The target was a carboxyltransferase domain-containing protein from Actinomycetota, possibly just one domain of it.

Target sequence: MSGASLEILKTGPLALVEDLGRAGLSHLGVTRSGAADRRSHTLANRLVANPGDRATVEVMLGGFTARVRGGGREGVAIAVTGADTDPAVDGVPFGTNSIHYAQDGEVISLSPPPSGLRSYLAVRGGFDVEPVLGSRSYDVMSAIGPGPLQPGDVLPIGEHTDDFPELDQAPVAAIADDVVELRVVPGPRDDWFVDPDILVRTNWQVTNRSDRVGMRLIGMPLEYRRPDTQLPSEGATRGAIQVPPTGFPVILGPDHPVTGGYPVIGVVVDDDIDKVAQARPGQTVRLHWSRPRRPFEGADG

Starting binder: MKSFEEVTEIAEKHPEKIVKFFKKWSEKNGEKVEIPTQEMFFLYLFFLKEKVKETEEDEELGEKNRKEAQSFIDAFLEYLQ

Predicted complex (target, then binder):
């Protein structure tokens, strides 16, 4: 251990240790899990010169405070990304998407953000908690990994060996506070629906029954073409859009089950999946086909 | 009435109880929640807070939303006793 640590004082509604998850274990019934907003997680690590796969703390809706212990004369390098929590050290703001240093005894605070949902706290050296099945991520569905953080928990900080790289700054896209726009690859089961284009014509609302397992939408319901047909279980993936018989889509999150029994009408494109993690209950979601749906046979024919 | 911030701080200390409460609350109110989560409870509480804020100056709708939020909060705090 580096001898530095973070003592959790307040967690807010939910604070989880997350890395990029447990890849390659679906055959054992283990879903990858990992940070819900991978881009923000990876950026937080980069800002503190960590490899992108180091553990961060994923904080839902701010209200998080933690005290730095140790760190020597330089203190502990930190960064906060994702939803803008007006991050501060001992009450002095330092800014989202930037590096800052917190000294021994100082308190890092993340306030409730005005938009977005999840924020990522990285420390240089990463959080050196014990991995479970090769990952430090917590999966809320399976309860694999370190449990949700609680006041009084102590997160050890690992050692770092990398120098800060010289990197061009990449633009950081703003988190939408109104309409979330998501591009969707059609299929594989879009042909199970009477009118699959309802998916892209409807202003969907994010429900308050959403979580890391799935973002649940309400709007104009999709209708099965054959209501008495059952789907065998299929492999599930992050960003897939399942539609149960109720007709209301569910966009699968990082902690989705390994398999699902509902048809997948489309899959959110990889570059847009992280926007799902920042959508709030009551927010409008609009979906767009990223390419034309496969036409009925004989079109253009 | 306790503020949403005070209720959030209380709820943070009872992760198992909030899940059990939310299941009972949802069933009592005709909603189906098969596997309630800590995250769902807090998103629901957040949603109530935003509705009250958004309708603060509407006398009828604001009062309805404040009463709905108060009903949830009172039931939750009673459950914890």
């Amino acid at each position: 251990m580096s001898g530095a640590s973070l003592e959790i004082l307040k967690t807010g509604p939910l604070a989880l240790v997350e890395d990029l998850g447990r890849a390659g274990l679906s055959h054992l019934g283990v879903t990858r899990s990992g940070a819900a907003d991978r881009r923000s997680h990876t950026l937080a690590n980069r800002l503190v010169a960590n490899p992108g796969d180091r553990a961060t703390v994923e904080v839902m809706l701010g209200g998080f405070t933690a005290r730095v212990r140790g760190g020597g004369r330089e203190g502990v390098a930190i960064a906060v990304t994702g939803a803008d929590t007006d991050p501060a050290v001992d009450g002095v703001p330092f800014g989202t998407n930037s590096i800052h240093y917190a000294q021994d005894g100082e308190v890092i605070s993340l306030s409730p953000p005005p938009s977005g949902l999840r924020s990522y706290l990285a420390v240089r050296g990463g959080f050196d908690v014990e991995p479970v099945l090769g990952s430090r991520s917590y999966d809320v569905m399976s309860a694999i990994g370190p449990g949700p953080l609680q006041p009084g928990d102590v997160l050890p900080i690992g050692e770092h060996t990398d120098d800060f790289p010289e990197l061009d700054q990449a633009p950081v896209a703003a988190i939408a506070d109104d309409v979330v726009e998501l591009r969707v690859v059609p299929g594989p089961r879009d042909d199970w629906f009477v009118d699959p284009d309802i998916l892209v014509r409807t202003n969907w609302q994010v429900t308050n029954r959403s979580d890391r397992v799935g973002m649940r939408l309400i709007g104009m319901p999709l209708e099965y073409r054959r209501p008495d047909t059952q789907l065998p279980s299929e492999g599930a993936t992050r960003g897939a859009i399942q539609v149960p018989p109720t007709g209301f889509p569910v966009i699968l999150g990082p902690d989705h089950p390994v398999t699902g029994g509902y048809p997948v009408i489309g899959v959110v494109v990889d570059d847009d999946i992280d926007k799902v993690a920042q959508a709030r209950p009551g927010q409008t979601v609009r979906l767009h086909w990223s390419r034309p749906r496969r036409p009925f046979e004989g079109a253009d024919g | 009435m306790k503020s949403f911030e005070e209720v959030t701080e209380i709820a943070e200390k009872h992760p198992e109880k909030i899940v059990k409460f939310f299941k009972k609350w949802s069933e009592k109110n005709g909603e189906k929640v098969e596997i309630p989560t800590q995250e769902m409870f807090f998103l629901y509480l957040f949603f109530l807070k935003e509705k009250v804020k958004e309708t603060e100056e509407d006398e009828e709708l604001g009062e309805k939303n404040r009463k709905e939020a108060q009903s949830f909060i009172d039931a939750f705090l009673e459950y914890l006793q």

All structures and binding effects described here were computed, and none should be taken as an experimental result.

The first design carried E31D and ranked about the same as the starting binder, which served as the initial reference. Glu31, in a binder loop, had formed a salt bridge with the target's Arg209. Aspartate kept that bridge and also packed against the arginine. Both side chains are long and mobile in a Glu–Arg pair, so there was probably enough slack to absorb the loss of one methylene. The reference kept Glu31.

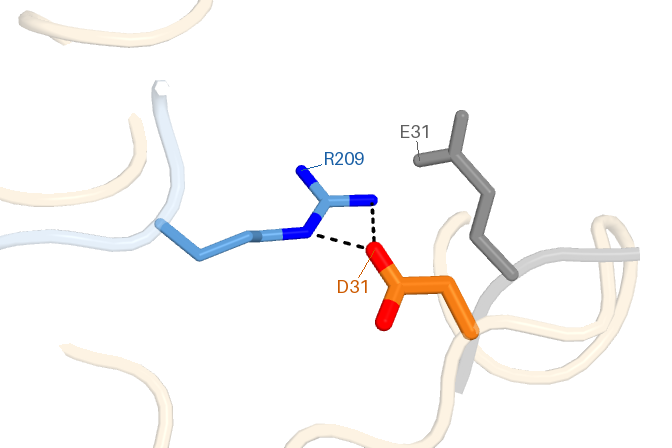
E31D beside the target's Arg209, with the old side chain in gray, the new one in orange and the target in blue. Here and below, any dashes link polar atoms that lie close in one sampled model; the text counts only contacts that most of the models share.

S26K+E39N was predicted to weaken binding severely. Ser26, on the binder's second helix, had only grazed the target's Arg209. Glu39, on the third helix, had been far more involved: it packed against the target's Leu14, Met60 and Asp211, paired with Arg118 and accepted a hydrogen bond from the backbone of Arg212. The variant could not be placed reliably on the target, so its new contacts were unknown. Asparagine is shorter than glutamate and uncharged, which made the lost salt bridge a natural suspect, but a lysine near Arg209 could also have been unfavorable. Neither mutation was kept.

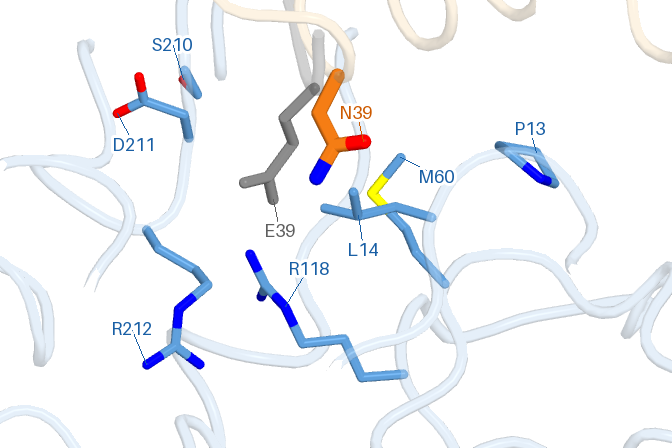
E39N laid onto the earlier design's pose, among target residues including Met60, Arg118, Asp211 and Arg212.

With L43Y+Y44Q, both on the third helix, the design ranked far worse and had no convincing bound arrangement. The binder's Leu43 had rested on the target's Met60, Leu117 and Pro281, while Tyr44 lay against Asn208 and Arg209. Tyrosine may have been too bulky for the space at position 43, and glutamine at 44 would have removed a broad, flat packing surface. The pair did not show which mattered more, and it was dropped.

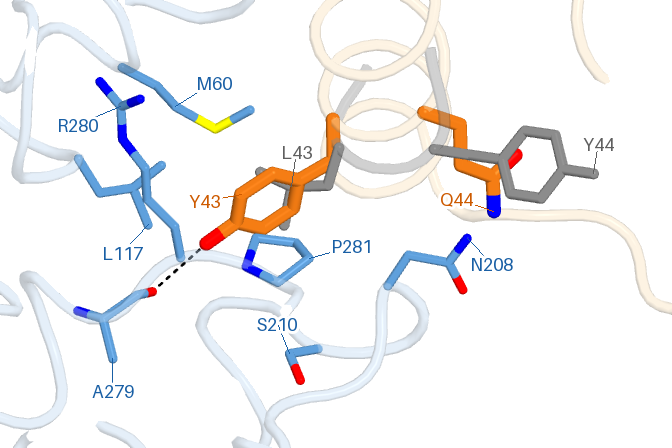
L43Y+Y44Q, with the target's Met60, Leu117, Asn208 and Pro281 among the residues drawn.

M40K+F47H, on the same helix, also ranked far below the reference. The binder's Met40 had packed against the target's Arg209 and Asp211, and Phe47 against Asn208 and Pro281. No dependable pose emerged for the variant. Lysine would have brought a positive charge close to Arg209, and histidine offered a smaller, more polar ring to the proline. Either could have been costly, and both were discarded.

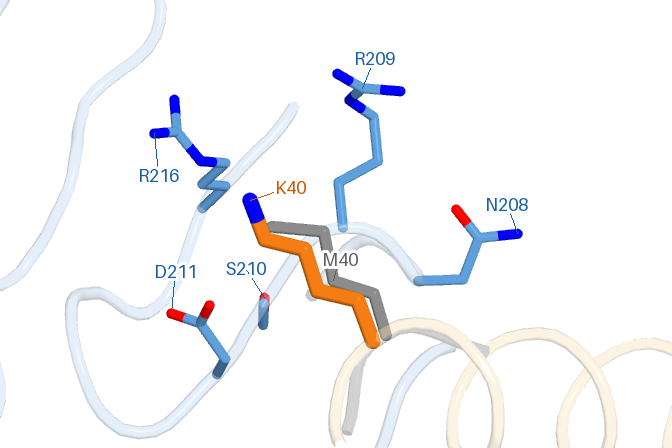
M40K near the target's Asn208, Arg209, Ser210, Asp211 and Arg216.

On its own, E39R was predicted to weaken binding greatly. The binder's Glu39 had held the target's Arg118 and the Arg212 backbone, whereas the arginine variant found no well-defined position on the target. The reversal would have put a positive group, and a hydrogen-bond donor, where the target offered the same. This was direct evidence that position 39 was sensitive, and the glutamate stayed.

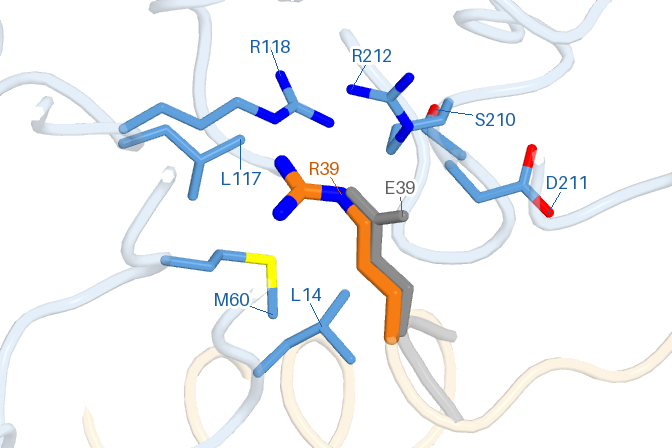
E39R laid onto the earlier design's pose, with the target's Leu14, Met60, Arg118, Asp211 and Arg212 nearby.

A large predicted gain in binding came with T8V. On the binder's first helix, Thr8 had packed against the target's Pro13, and valine covered Gly12 as well. The two side chains have nearly the same shape, but valine carries a methyl in place of the hydroxyl, which probably suited this nonpolar Gly–Pro surface better. The rest of the helix adjusted too: the binder's Phe4 reached Pro13, and Glu12 exchanged its packing on the target's Gly12 for Pro151. This design became the reference.

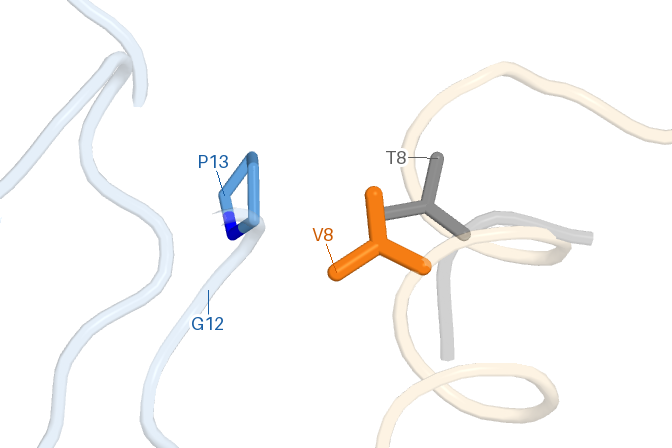
T8V against the target's Gly12 and Pro13.

Adding E9K+Y44I produced a design that ranked far worse, with no trustworthy pose. The binder's Glu9, on the first helix, had formed a salt bridge with the target's Lys10, so lysine there would have turned attraction into repulsion. Isoleucine, compact and branched, was unlikely to cover the target's Asn208 and Arg209 as Tyr44 had. Tyr44 had now been replaced in two poorly ranked designs, but each time alongside another plausible cause. The reference was unchanged.

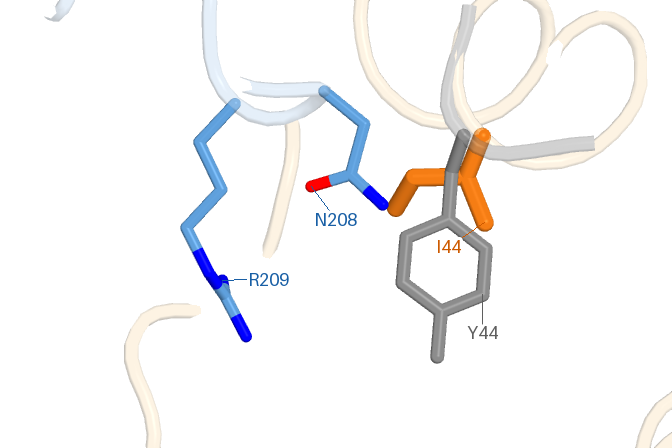
Y44I next to the target's Asn208 and Arg209.

The design with S26N was predicted to bind much more weakly. In the reference, the binder's Ser26 hydrogen-bonded to the target's Arg209, but asparagine made no lasting contact. The effects spread well beyond that site. The binder's Glu34 gained a backbone hydrogen bond to Arg209 and a salt bridge with Arg216, while Glu39 came close to the like-charged Asp211. Phe4 lost the target's Pro13, and Val8 lost both Gly12 and Pro13. The binder appeared to have shifted at the expense of its first helix, although the contacts did not reveal why so small a change should move it. Ser26 was retained.

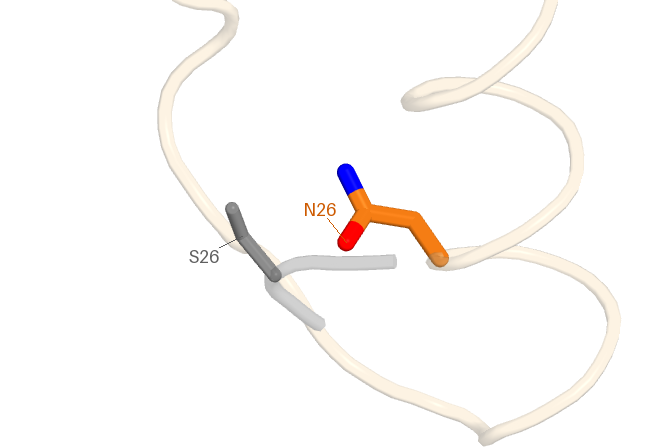
S26N, with the old binder laid onto the new pose and no target residue close enough to be drawn.

I35F ranked better than the reference. Ile35, in the loop before the binder's third helix, had only brushed the target's Met141. Phenylalanine packed against Val140, Met141 and Val213, and the binder's nearby Thr37 gained packing on Asp211. The longer, aromatic side chain seemed to reach a hydrophobic patch that isoleucine had left largely unused. Phe35 was carried forward with Val8 in the new reference.

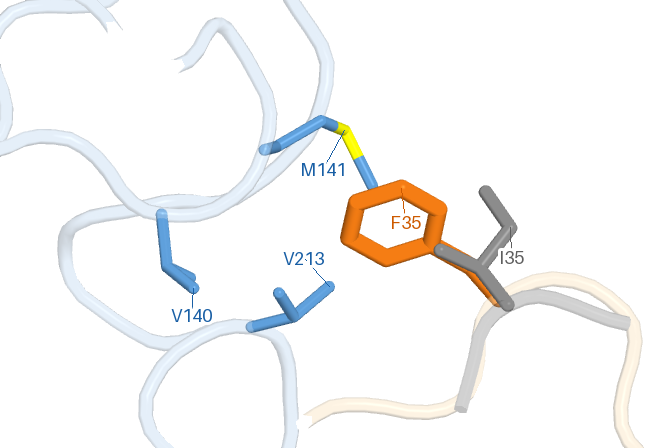
I35F with the target's Val140, Met141 and Val213.

L43S+K49L, both on the third helix, was predicted to strengthen binding. The binder's Ser43 gave up leucine's packing on the target's Met60, Leu117 and Pro281 and instead hydrogen-bonded to the backbone of Ser210. Elsewhere, the binder's Phe42 gained Met60 and Glu5 gained Pro112. A smaller side chain may have let the helix settle differently, which would fit the idea that tyrosine had been too large here. Position 49 made no persistent target contact as either lysine or leucine, but it could have influenced the binder's own fold, so the gain could not be assigned to serine alone. Both mutations entered the reference.

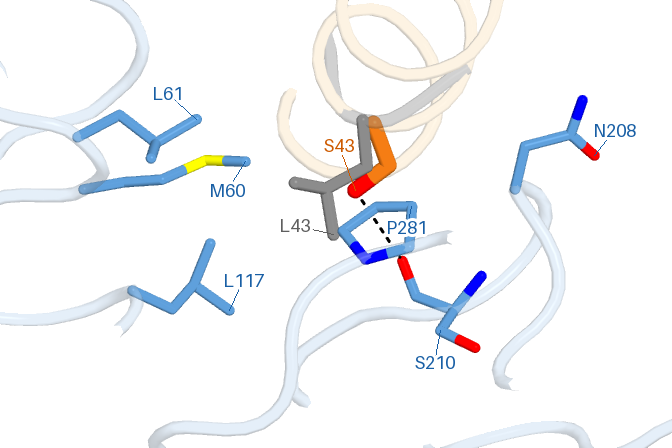
L43S among target residues including Met60, Leu117, Ser210 and Pro281.

M40L then ranked worse. In the reference the binder's Met40 packed against the target's Arg209, and leucine touched Ser210 and Asp211 in addition. Its neighbors, however, lost ground: Thr37 no longer packed on Asp211, Phe42 on Met60 or Tyr44 on Arg209. Methionine is unbranched and flexible, and it may have fitted along this target loop in a way that branched leucine could not without displacing the helix. More contact at one position had not made a better interface, and Met40 stayed.

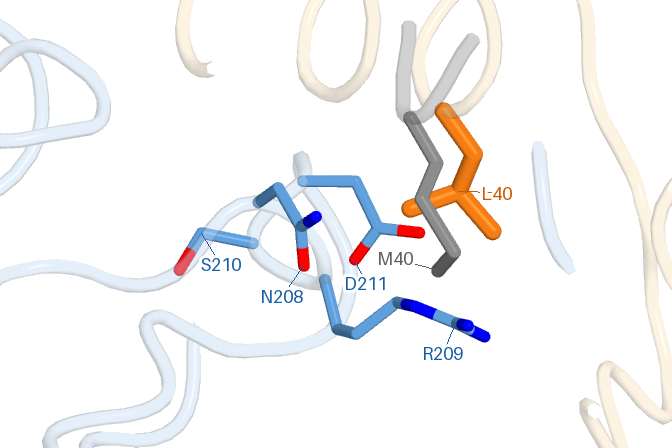
M40L along the target loop from Asn208 to Asp211.

Predicted binding was essentially unchanged by E12L. The binder's Glu12, on the first helix, had packed against the target's Lys10 and Pro151 and hydrogen-bonded to Thr11 and to the backbones of Thr11 and Gly12. Leucine only skimmed Thr11, Gly12 and Pro13. The binder also lost the packing of Glu5 on Pro112, Pro15 on Gln150 and Phe42 on Met60. The contacts did not explain why all this cost so little, though hydrogen bonds near solvent often give little net benefit over those made with water. Glu12 was kept.

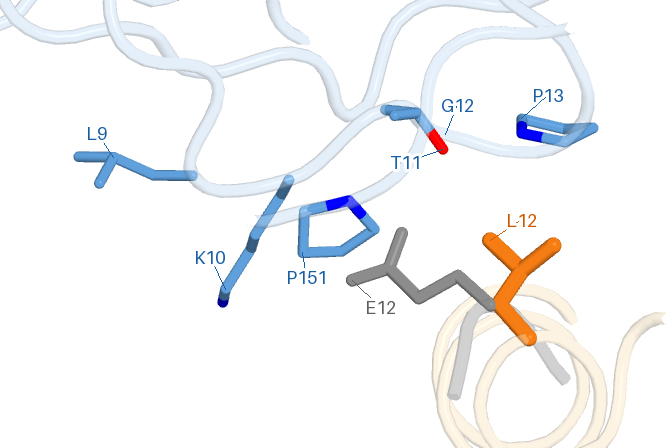
E12L beside the target's Leu9 to Pro13 segment and Pro151.

V33A likewise left the ranking about where it was. At this binder loop position, valine and alanine both made only glancing contact with the target's Arg209, so there was probably little to lose by trimming the side chain. A hydrogen bond appeared between the backbones of the binder's Tyr44 and the target's Asn208, without evident benefit. The mutation was not adopted.

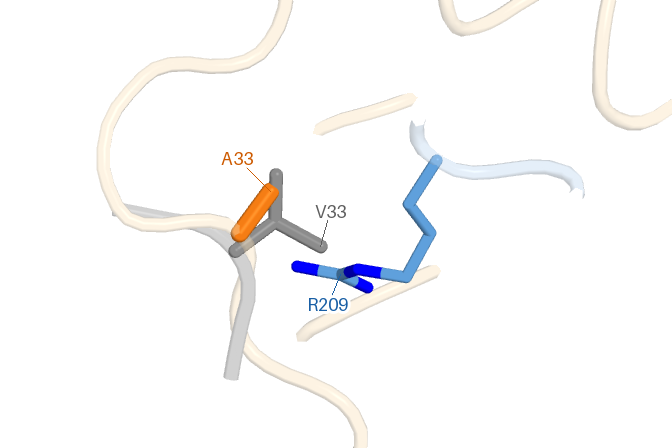
V33A near the target's Arg209.

The design carrying E31I ranked level with the reference. Isoleucine gave up the salt bridge from the binder's Glu31 to the target's Arg209 and scarcely reached that residue. The binder's Tyr44 lost its packing on Arg209 but gained the backbone hydrogen bond to Asn208. Taken with E31D, this suggested that the salt bridge contributed little, since it could be shortened or removed with no clear effect. Glu31 remained.

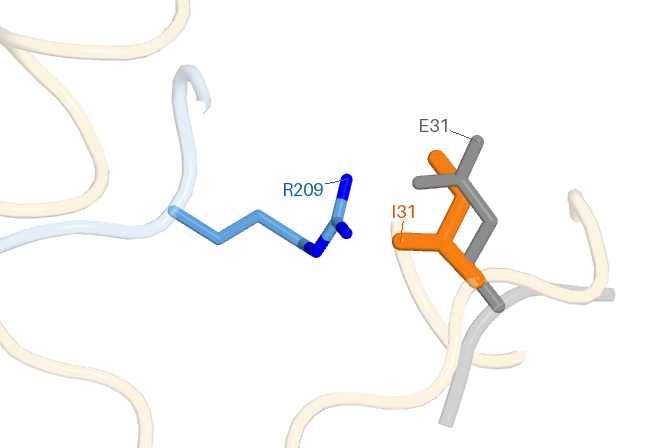
E31I beside the target's Arg209.

For E39L, the prediction was a steep loss of binding. In the reference, the binder's Glu39 packed against the target's Met60 and Asp211 while engaging Arg118 and the Arg212 backbone. The leucine variant could not be docked with any certainty. Leucine might have supplied packing, but it could neither pair with the arginine nor accept the hydrogen bond. Since arginine had also been strongly disfavored here, as had asparagine in a double mutant, the carboxylate was most likely what this site required. Glu39 was preserved.

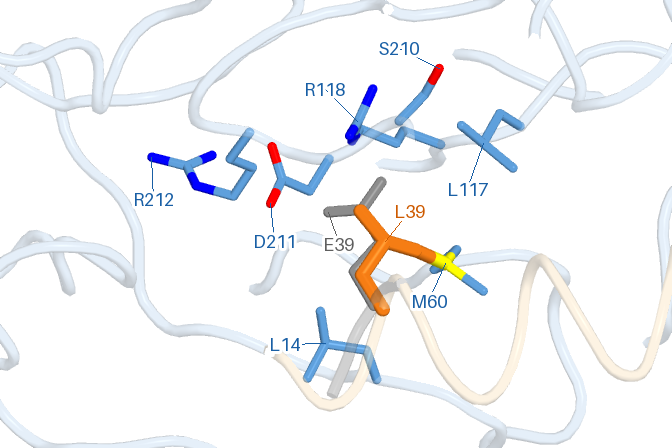
E39L laid onto the earlier design's pose, among target residues including Met60, Arg118, Asp211 and Arg212.

The best design overall combined T8V+I35F+L43S+K49L. It ranked far better than the starting binder, and its interface was predicted with confidence.

Final binder: MKSFEEVVEIAEKHPEKIVKFFKKWSEKNGEKVEFPTQEMFFSYLFFLLEKVKETEEDEELGEKNRKEAQSFIDAFLEYLQ

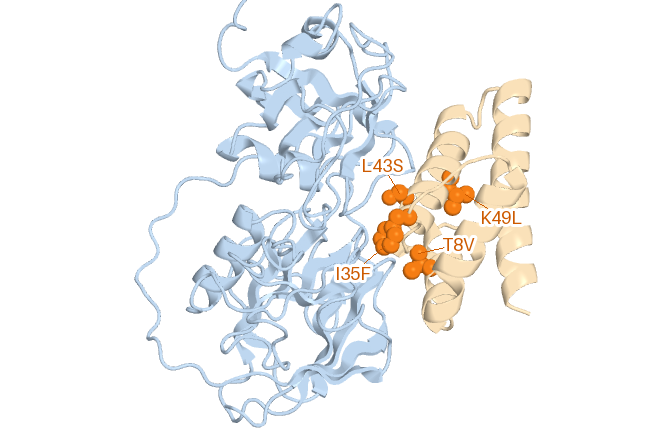
The final complex, with the target in pale blue, the binder in pale orange and the side chains that differ from the start as orange spheres.

Against this target, the predictions favored a binder anchored by Glu39, its carboxylate facing the target's Arg118 and the Arg212 backbone, with nonpolar packing on either side. That meant valine at binder position 8 for the target's Gly12 and Pro13, and an aromatic ring at 35 for Val140, Met141 and Val213. Along the target loop from Asn208 to Asp211, they preferred methionine to leucine at binder position 40 and serine to asparagine at 26. A small hydrogen-bonding residue at 43 also did well, though it was tested only together with Leu49.

The binder's Phe42, Tyr44, Phe46 and Phe47 supplied aromatic packing across the target's Pro13, Met60, Leu61, Asn208, Arg209 and Pro281, and Glu9 paired with Lys10. These looked worth keeping, although none was changed alone. Binder positions 12, 31 and 33 tolerated the substitutions tried. The predictions argued most clearly against removing or reversing the charge at 39, and against changes that gained contacts in one place while loosening the packing elsewhere. More tentatively, they disfavored a bulky residue at 43 and new positive charges near the target's Lys10 or Arg209.